# Mutations in a minibinder against an Erysipelotrichaceae cyclophilin-like domain-containing protein

The target was a cyclophilin-like domain-containing protein from Erysipelotrichaceae.

Target sequence: MKIKISDTRGNDVTCTLNESEAAHALERMLPLKTSLSDYASNEKGFMPPKKINVFGAPLANGGTEVLAYYRPWNVVMLIYGGYSEYDELYELGMPVAGQGQIRNMKGEVLIEEIY

Starting binder sequence: NLLSAEDAFDLMIEIFKNAAEMHQKMLKEGAKEYFEEEDEEERNKKLKEAKNSILFIATQQGKGDELKKLFEKQPEVDSEAYKALERFLEKILQ

Predicted starting complex, target first:
Amino acid sequence: MKIKISDTRGNDVTCTLNESEAAHALERMLPLKTSLSDYASNEKGFMPPKKINVFGAPLANGGTEVLAYYRPWNVVMLIYGGYSEYDELYELGMPVAGQGQIRNMKGEVLIEEIY
Amino acid sequence: NLLSAEDAFDLMIEIFKNAAEMHQKMLKEGAKEYFEEEDEEERNKKLKEAKNSILFIATQQGKGDELKKLFEKQPEVDSEAYKALERFLEKILQ
């Protein structure tokens, strides 16, 4: 399953979602219009309208980029400049196109399923 | 080999000062929720979430290893490690 995150400035990022129940929970909230904020120099994030149950979800393993859920803050994070694994940071999916645009995304975004 | 409670407090302050503005904001919000919670079970959960949050931030700065080891060896919410955490949370709300 793939999702697209698009802002109002022409930036588009495509992510795959994994098969976890947490990823399915996010998918069921789509289409979603929300606000994307900078959480750090390498992290964009939004709060989903409903908390995500992480039971059985895989931890994000560290690397260059990920679509993840940080449970303590209730934030879906699009991380794009290197990150380390840590407890309660759960992988939902991976960016697969438009990664170079992530740093430029901000404000209102539309998140939707794509095929 | 383990950090003292005082050294842990000092390190958490350093990590907080170096954290991105939104990371600082999320830690402060968690701290407020912890100090406002009256139910013991929920308050302990919030303290452990705050511990996880400062360690998440520390890990992203490459400074998490000593704190992780400390909290692994002192996992109880009334331990000296968690008392240092509580002092840290109080300090950042000033």

All structures and effects on binding were computed, not measured.

## M26→K/S53→D

M26→K/S53→D yielded a far looser predicted binder. M26, in the binder's second helix, had touched target Y39, M47 and W73; lysine reached only W73. In the third helix, D53 kept serine's hydrogen bond to W73 but lost its backbone bond to target Y70. Binder N52 also lost its bonds to Y70, and binder E49 its salt bridge to target R71.

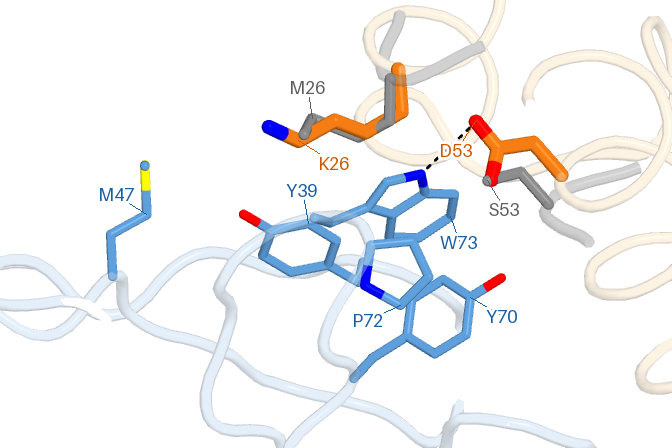
M26→K/S53→D near target Y39, M47, Y70 and W73, with old side chains gray, new ones orange and target residues blue. Only one of the repeated predictions is pictured each time, with dashes for its possible hydrogen bonds; the description keeps to bonds found in a majority of the models.

## H23→F

H23→F greatly weakened the predicted interaction, and the mutant could not be placed reliably. Histidine, in the second helix, had rested against target Y39 and W73 while hydrogen-bonding to E43 and the Y39 backbone. Phenylalanine offered a ring without polar atoms, probably leaving those partners unsatisfied.

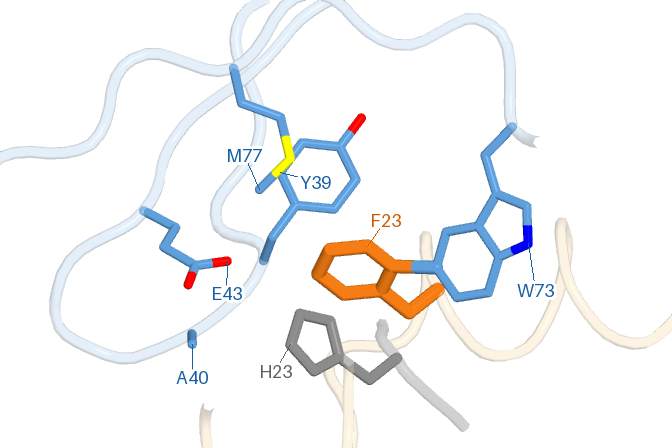
H23→F beside target Y39, E43 and W73.

## M22→L

When M22→L was introduced, the modelled complex was much weaker. Leucine kept the second helix's contact with target Y39 and added S37. Binder S53 gained a hydrogen bond to target Y70, but binder N52 lost one, along with its contacts with target Y86 and E88. The branched side chain may have shifted how the binder sat.

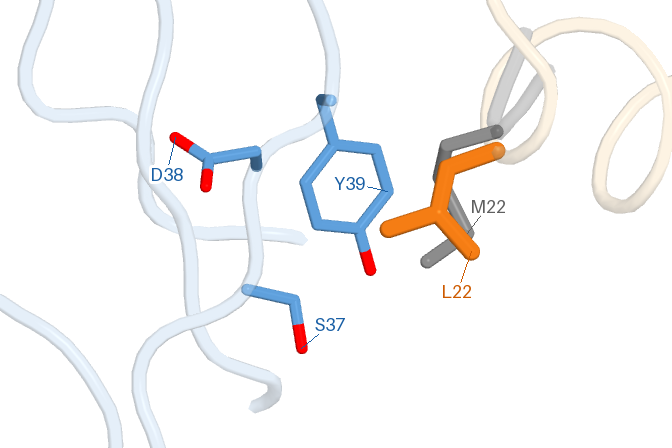
M22→L beside target S37, D38 and Y39.

## S53→D

For S53→D alone, the prediction was much worse, with no dependable binding arrangement. Serine had fitted against target W73 and hydrogen-bonded to it and Y70, a setting probably too confined for a carboxylate. This mutation could account for the earlier double mutant's loss, leaving lysine's share unknown.

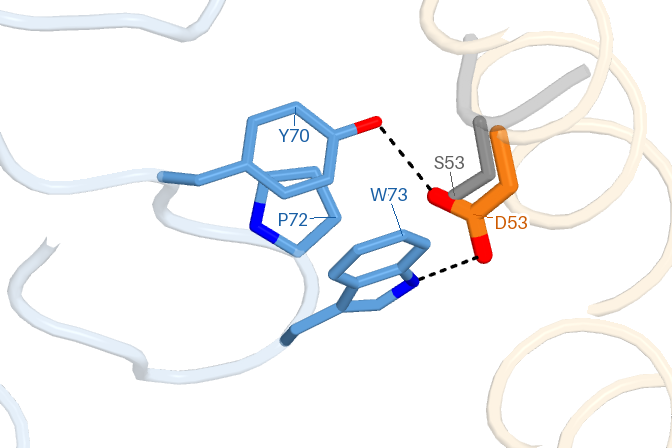
S53→D beside target Y70, P72 and W73.

## M26→V

M26→V registered a large predicted loss and left the binder's position uncertain. Short, branched valine presumably could not span target Y39, M47 and W73 as methionine had, and it is also less suited to a helix.

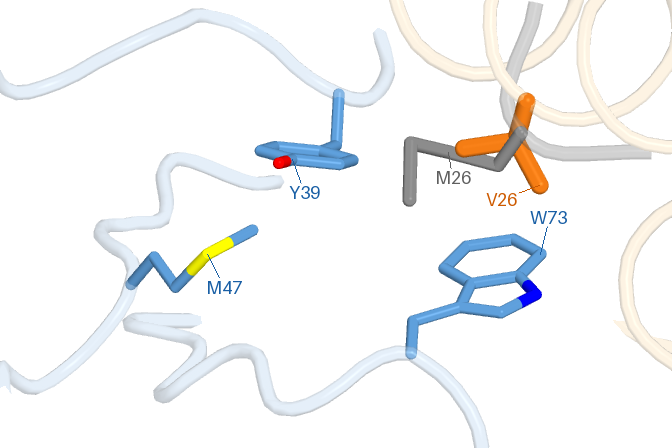
M26→V beside target Y39, M47 and W73.

## N52→H/Q60→H

The N52→H/Q60→H mutant was expected to bind more tightly than the parent sequence, and replaced it. In the third helix, H52 kept the backbone bond to target Y70 and contact with E88, but gave up the other Y70 bond and contacts with P72 and Y86. H60 exchanged glutamine's bond to the target S84 backbone for hydrogen bonds and packing with both E43 and Y86.

That may have outweighed further losses: binder S53's backbone bond to Y70, and the contacts of binder L55 and F56 with target Y86 and L89, respectively. Neither mutation was tested alone.

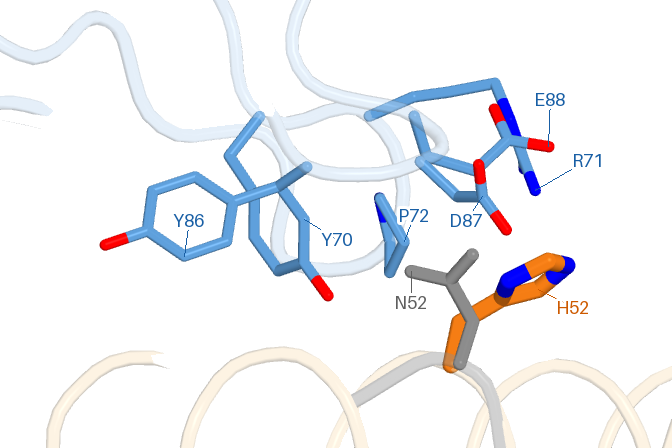
N52→H beside target Y70, P72, Y86 and E88.

## F56→W

F56→W produced a far looser binder in the model. Phenylalanine, in the third helix, had nestled among target Y70, W73, M77 and Y86. Tryptophan added E43 and L89, and binder L55 regained Y86, but binder H60 no longer lay against Y86. Despite the extra contacts, the larger ring probably crowded the pocket.

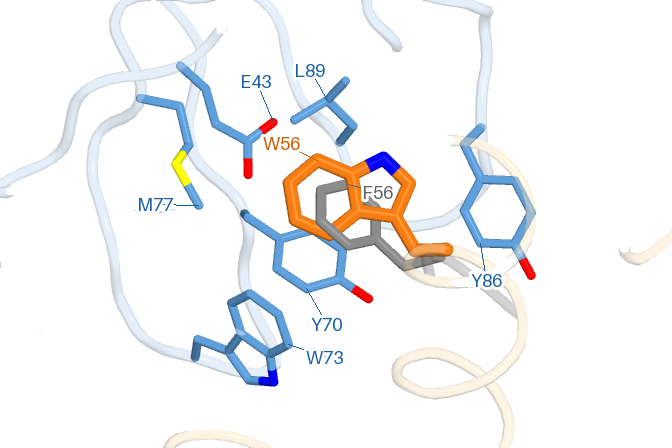
F56→W among target E43, Y70, W73, M77, Y86 and L89.

## H23→N

H23→N sharply weakened the computed interaction, and no trustworthy complex emerged. Asparagine could form hydrogen bonds but lacked a ring to lay against target Y39 and W73. Together with the phenylalanine result, this suggested that the site needed both histidine's shape and its polarity.

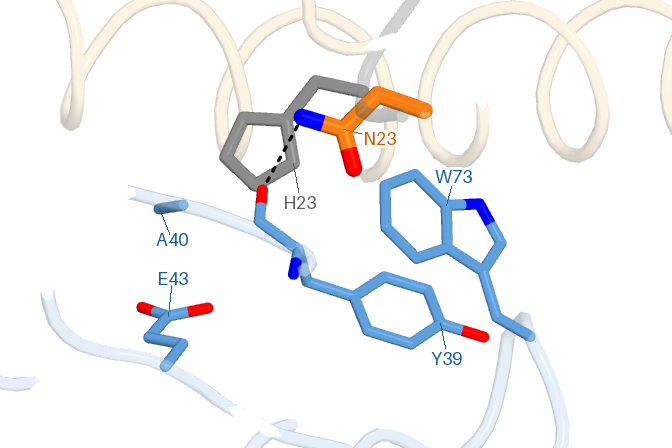
H23→N beside target Y39, E43 and W73.

## H52→W

With H52→W, the predicted complex was tighter, and the mutation was carried forward. Tryptophan retained the backbone bond to target Y70 and extended the contact from E88 to D87, although binder H60 stopped packing against target E43. The broader ring likely covered more of this target loop.

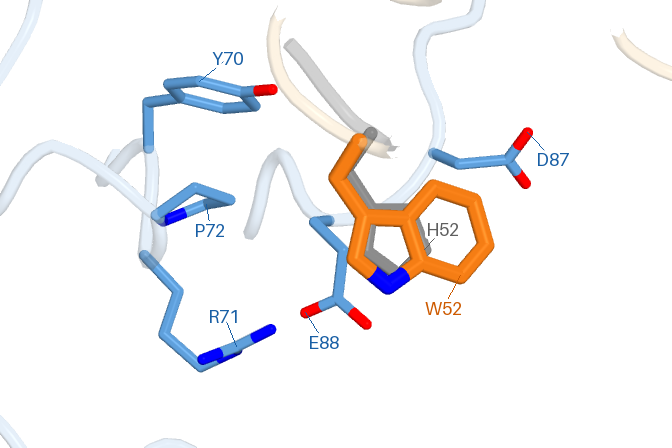
H52→W beside target Y70, D87 and E88.

## A20→S

A20→S was predicted to be much worse. In the loop before the binder's second helix, alanine's contact with target A40 gave way to a hydrogen bond with the Y39 backbone. Binder H60 regained packing with target E43, while binder E49 lost a contact with target P72. The new bond may not have repaid the cost of taking a hydroxyl out of water.

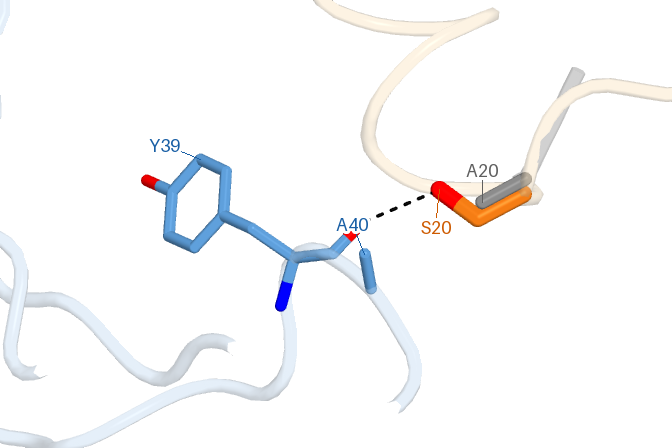
A20→S beside target Y39 and A40.

## L70→I

The computed verdict on binder L70→I was a large loss. Neither side chain, in the fourth helix, made lasting contact with the target, and the only interface change was binder E49 leaving target P72. The contacts did not explain so large an effect.

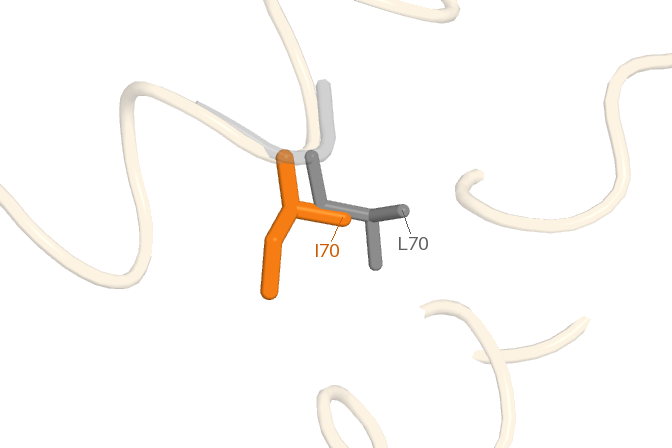
Binder L70→I, with no target residue near enough to draw.

## E49→D

The E49→D mutant was expected to bind more tightly and became the parent sequence. Aspartate, in the third helix, kept the salt bridge to target R71 and the contact with P72, while binder H60 regained packing with target E43. The shorter side chain may have made the same charge pair with less flexibility to lose.

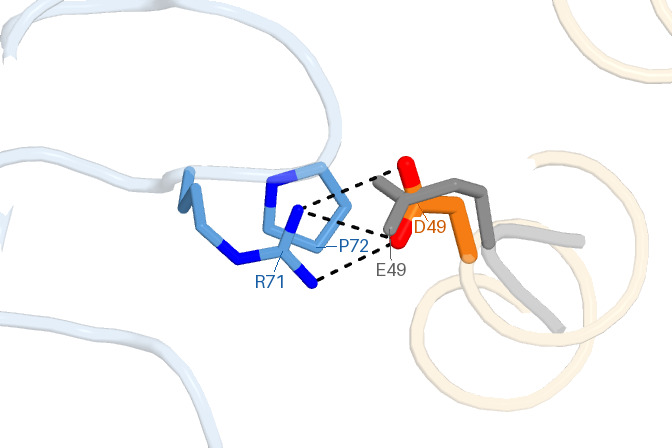
E49→D beside target R71 and P72.

## W52→H/K68→N

W52→H/K68→N gave a looser predicted binder. Histidine kept tryptophan's contacts with target Y70, D87 and E88, but asparagine, in the fourth helix, lost the salt bridge K68 had made to D87. Binder H60 lost its hydrogen bond to target Y86, and binder F56 gained contact with target E43. Either the smaller ring or the missing charge could have contributed.

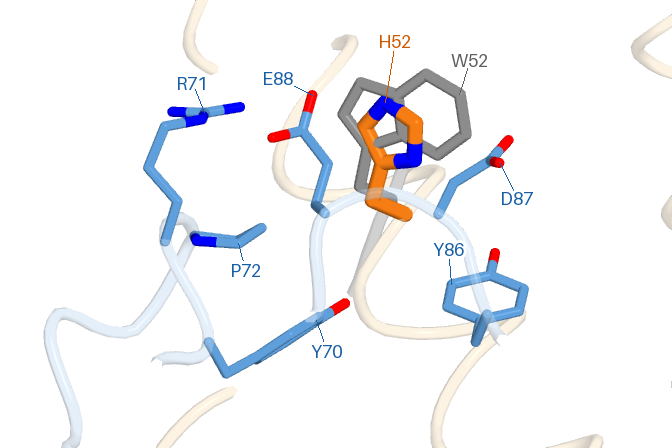
W52→H beside target Y70, D87 and E88.

## W52→Y

W52→Y left the modelled interaction about the same, and tryptophan was retained. Tyrosine made the same backbone bond to target Y70 and the same contacts with D87 and E88, suggesting that either large aromatic ring served here.

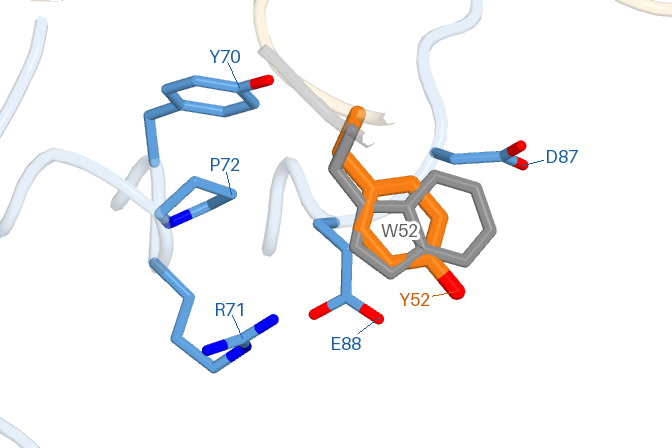
W52→Y beside target Y70, D87 and E88.

## F56→I

Once F56→I was introduced, the predicted complex was far weaker and its geometry uncertain. Isoleucine was hydrophobic but probably lacked the flat ring needed among target Y70, W73, M77 and Y86. With tryptophan also disfavored, the pocket appeared closely matched to phenylalanine.

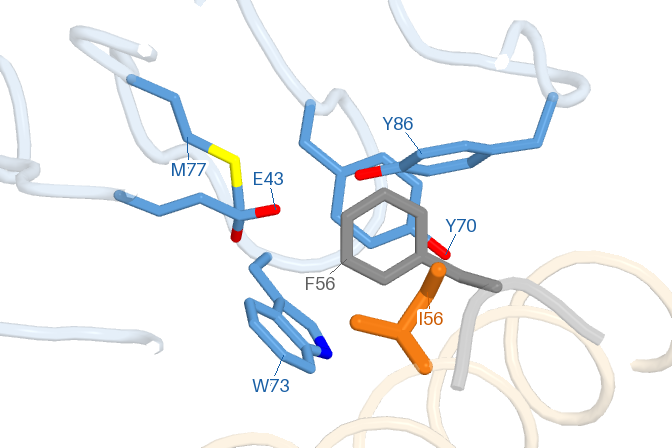
F56→I among target Y70, W73, M77 and Y86.

## D49→K

For D49→K, the computed outcome was much worse, and the binder found no convincing placement. Lysine put a positive charge where aspartate had paired with target R71, likely turning attraction into repulsion.

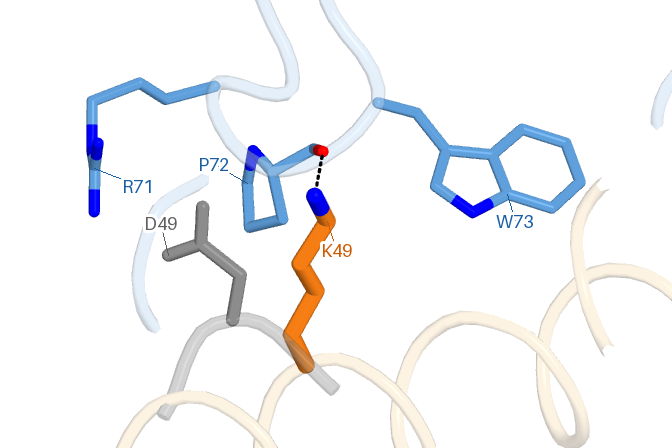
D49→K beside target R71, P72 and W73.

## D49→L/F56→E

D49→L/F56→E incurred a large predicted loss, and the complex could not be modelled reliably. Leucine removed the charge that paired with target R71, while glutamate brought a charge to a largely aromatic target pocket near acidic E43. Both were plausible causes and could not be separated.

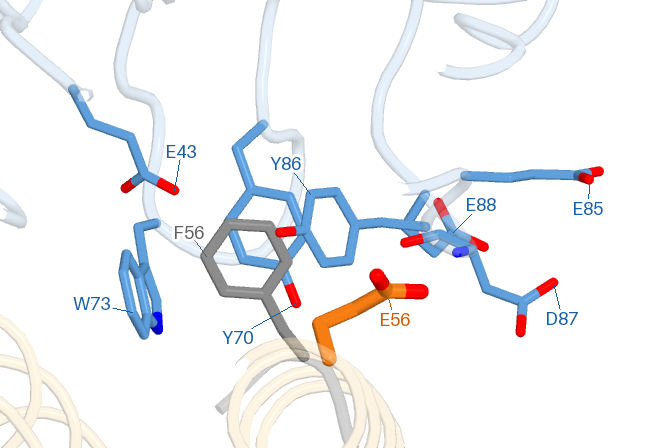
F56→E, laid onto the earlier design's pose, near target E43, Y70, W73 and Y86.

## M26→L/K68→A

The M26→L/K68→A mutant was expected to bind far less tightly than the parent sequence. Leucine kept contact with target Y39 and W73 but missed M47, and alanine removed the salt bridge to target D87. Binder H60 lost both its bond and its packing with target Y86, which binder L55 now touched. Neither mutation was isolated, though both removed contacts seen to disappear in earlier disfavored mutants.

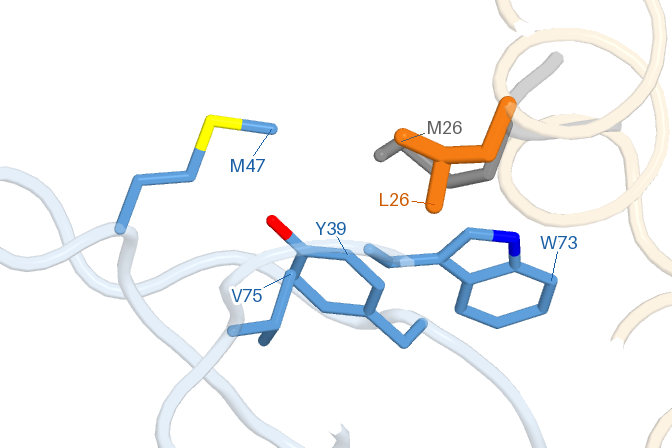
M26→L beside target Y39, M47 and W73.

## Final design and target preferences

The best design carried E49→D/N52→W/Q60→H. It was predicted to bind far better than the starting sequence, with a confidently modelled interface.

Final binder sequence: NLLSAEDAFDLMIEIFKNAAEMHQKMLKEGAKEYFEEEDEEERNKKLKDAKWSILFIATHQGKGDELKKLFEKQPEVDSEAYKALERFLEKILQ

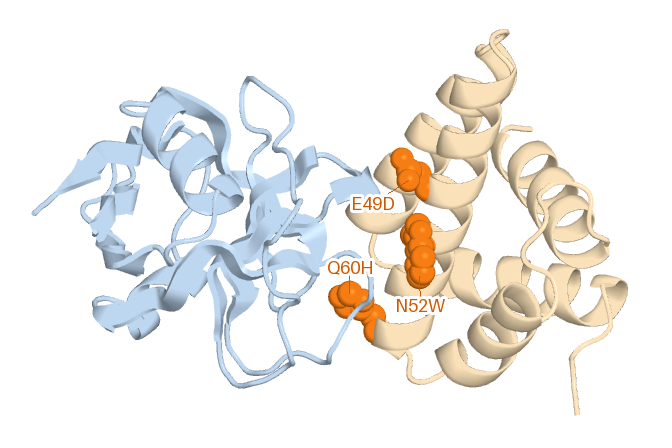
The final complex, with the target pale blue, the binder pale orange and side chains that differ from the start shown as orange spheres.

The predictions favored a close fit around the target's aromatic residues Y39, Y70, W73 and Y86. On the binder's second helix, this meant flexible methionines at 22 and 26, and histidine at 23 to combine ring packing with hydrogen bonds to target E43 and the Y39 backbone. On the third, it meant a small serine at 53 against target W73 and phenylalanine at 56 in the adjoining pocket. Binder I57 and T59 touched target W73 and Y86, respectively, but were never varied.

Around this core, the predictions favored an acid at binder position 49, preferably aspartate, facing target R71, and tryptophan or tyrosine at 52 over target D87 and E88. Histidine at 60, bridging target E43 and Y86, and lysine at 68, pairing with target D87, were supported only by double mutants.

The predictions argued against branched replacements for the methionines, charge at 53, a positive charge at 49, and a larger or non-aromatic side chain at 56. They also favored keeping binder A20 and L70, although L70 lay outside the interface. Extra contacts alone did not ensure tighter predicted binding, particularly when neighboring ones were lost.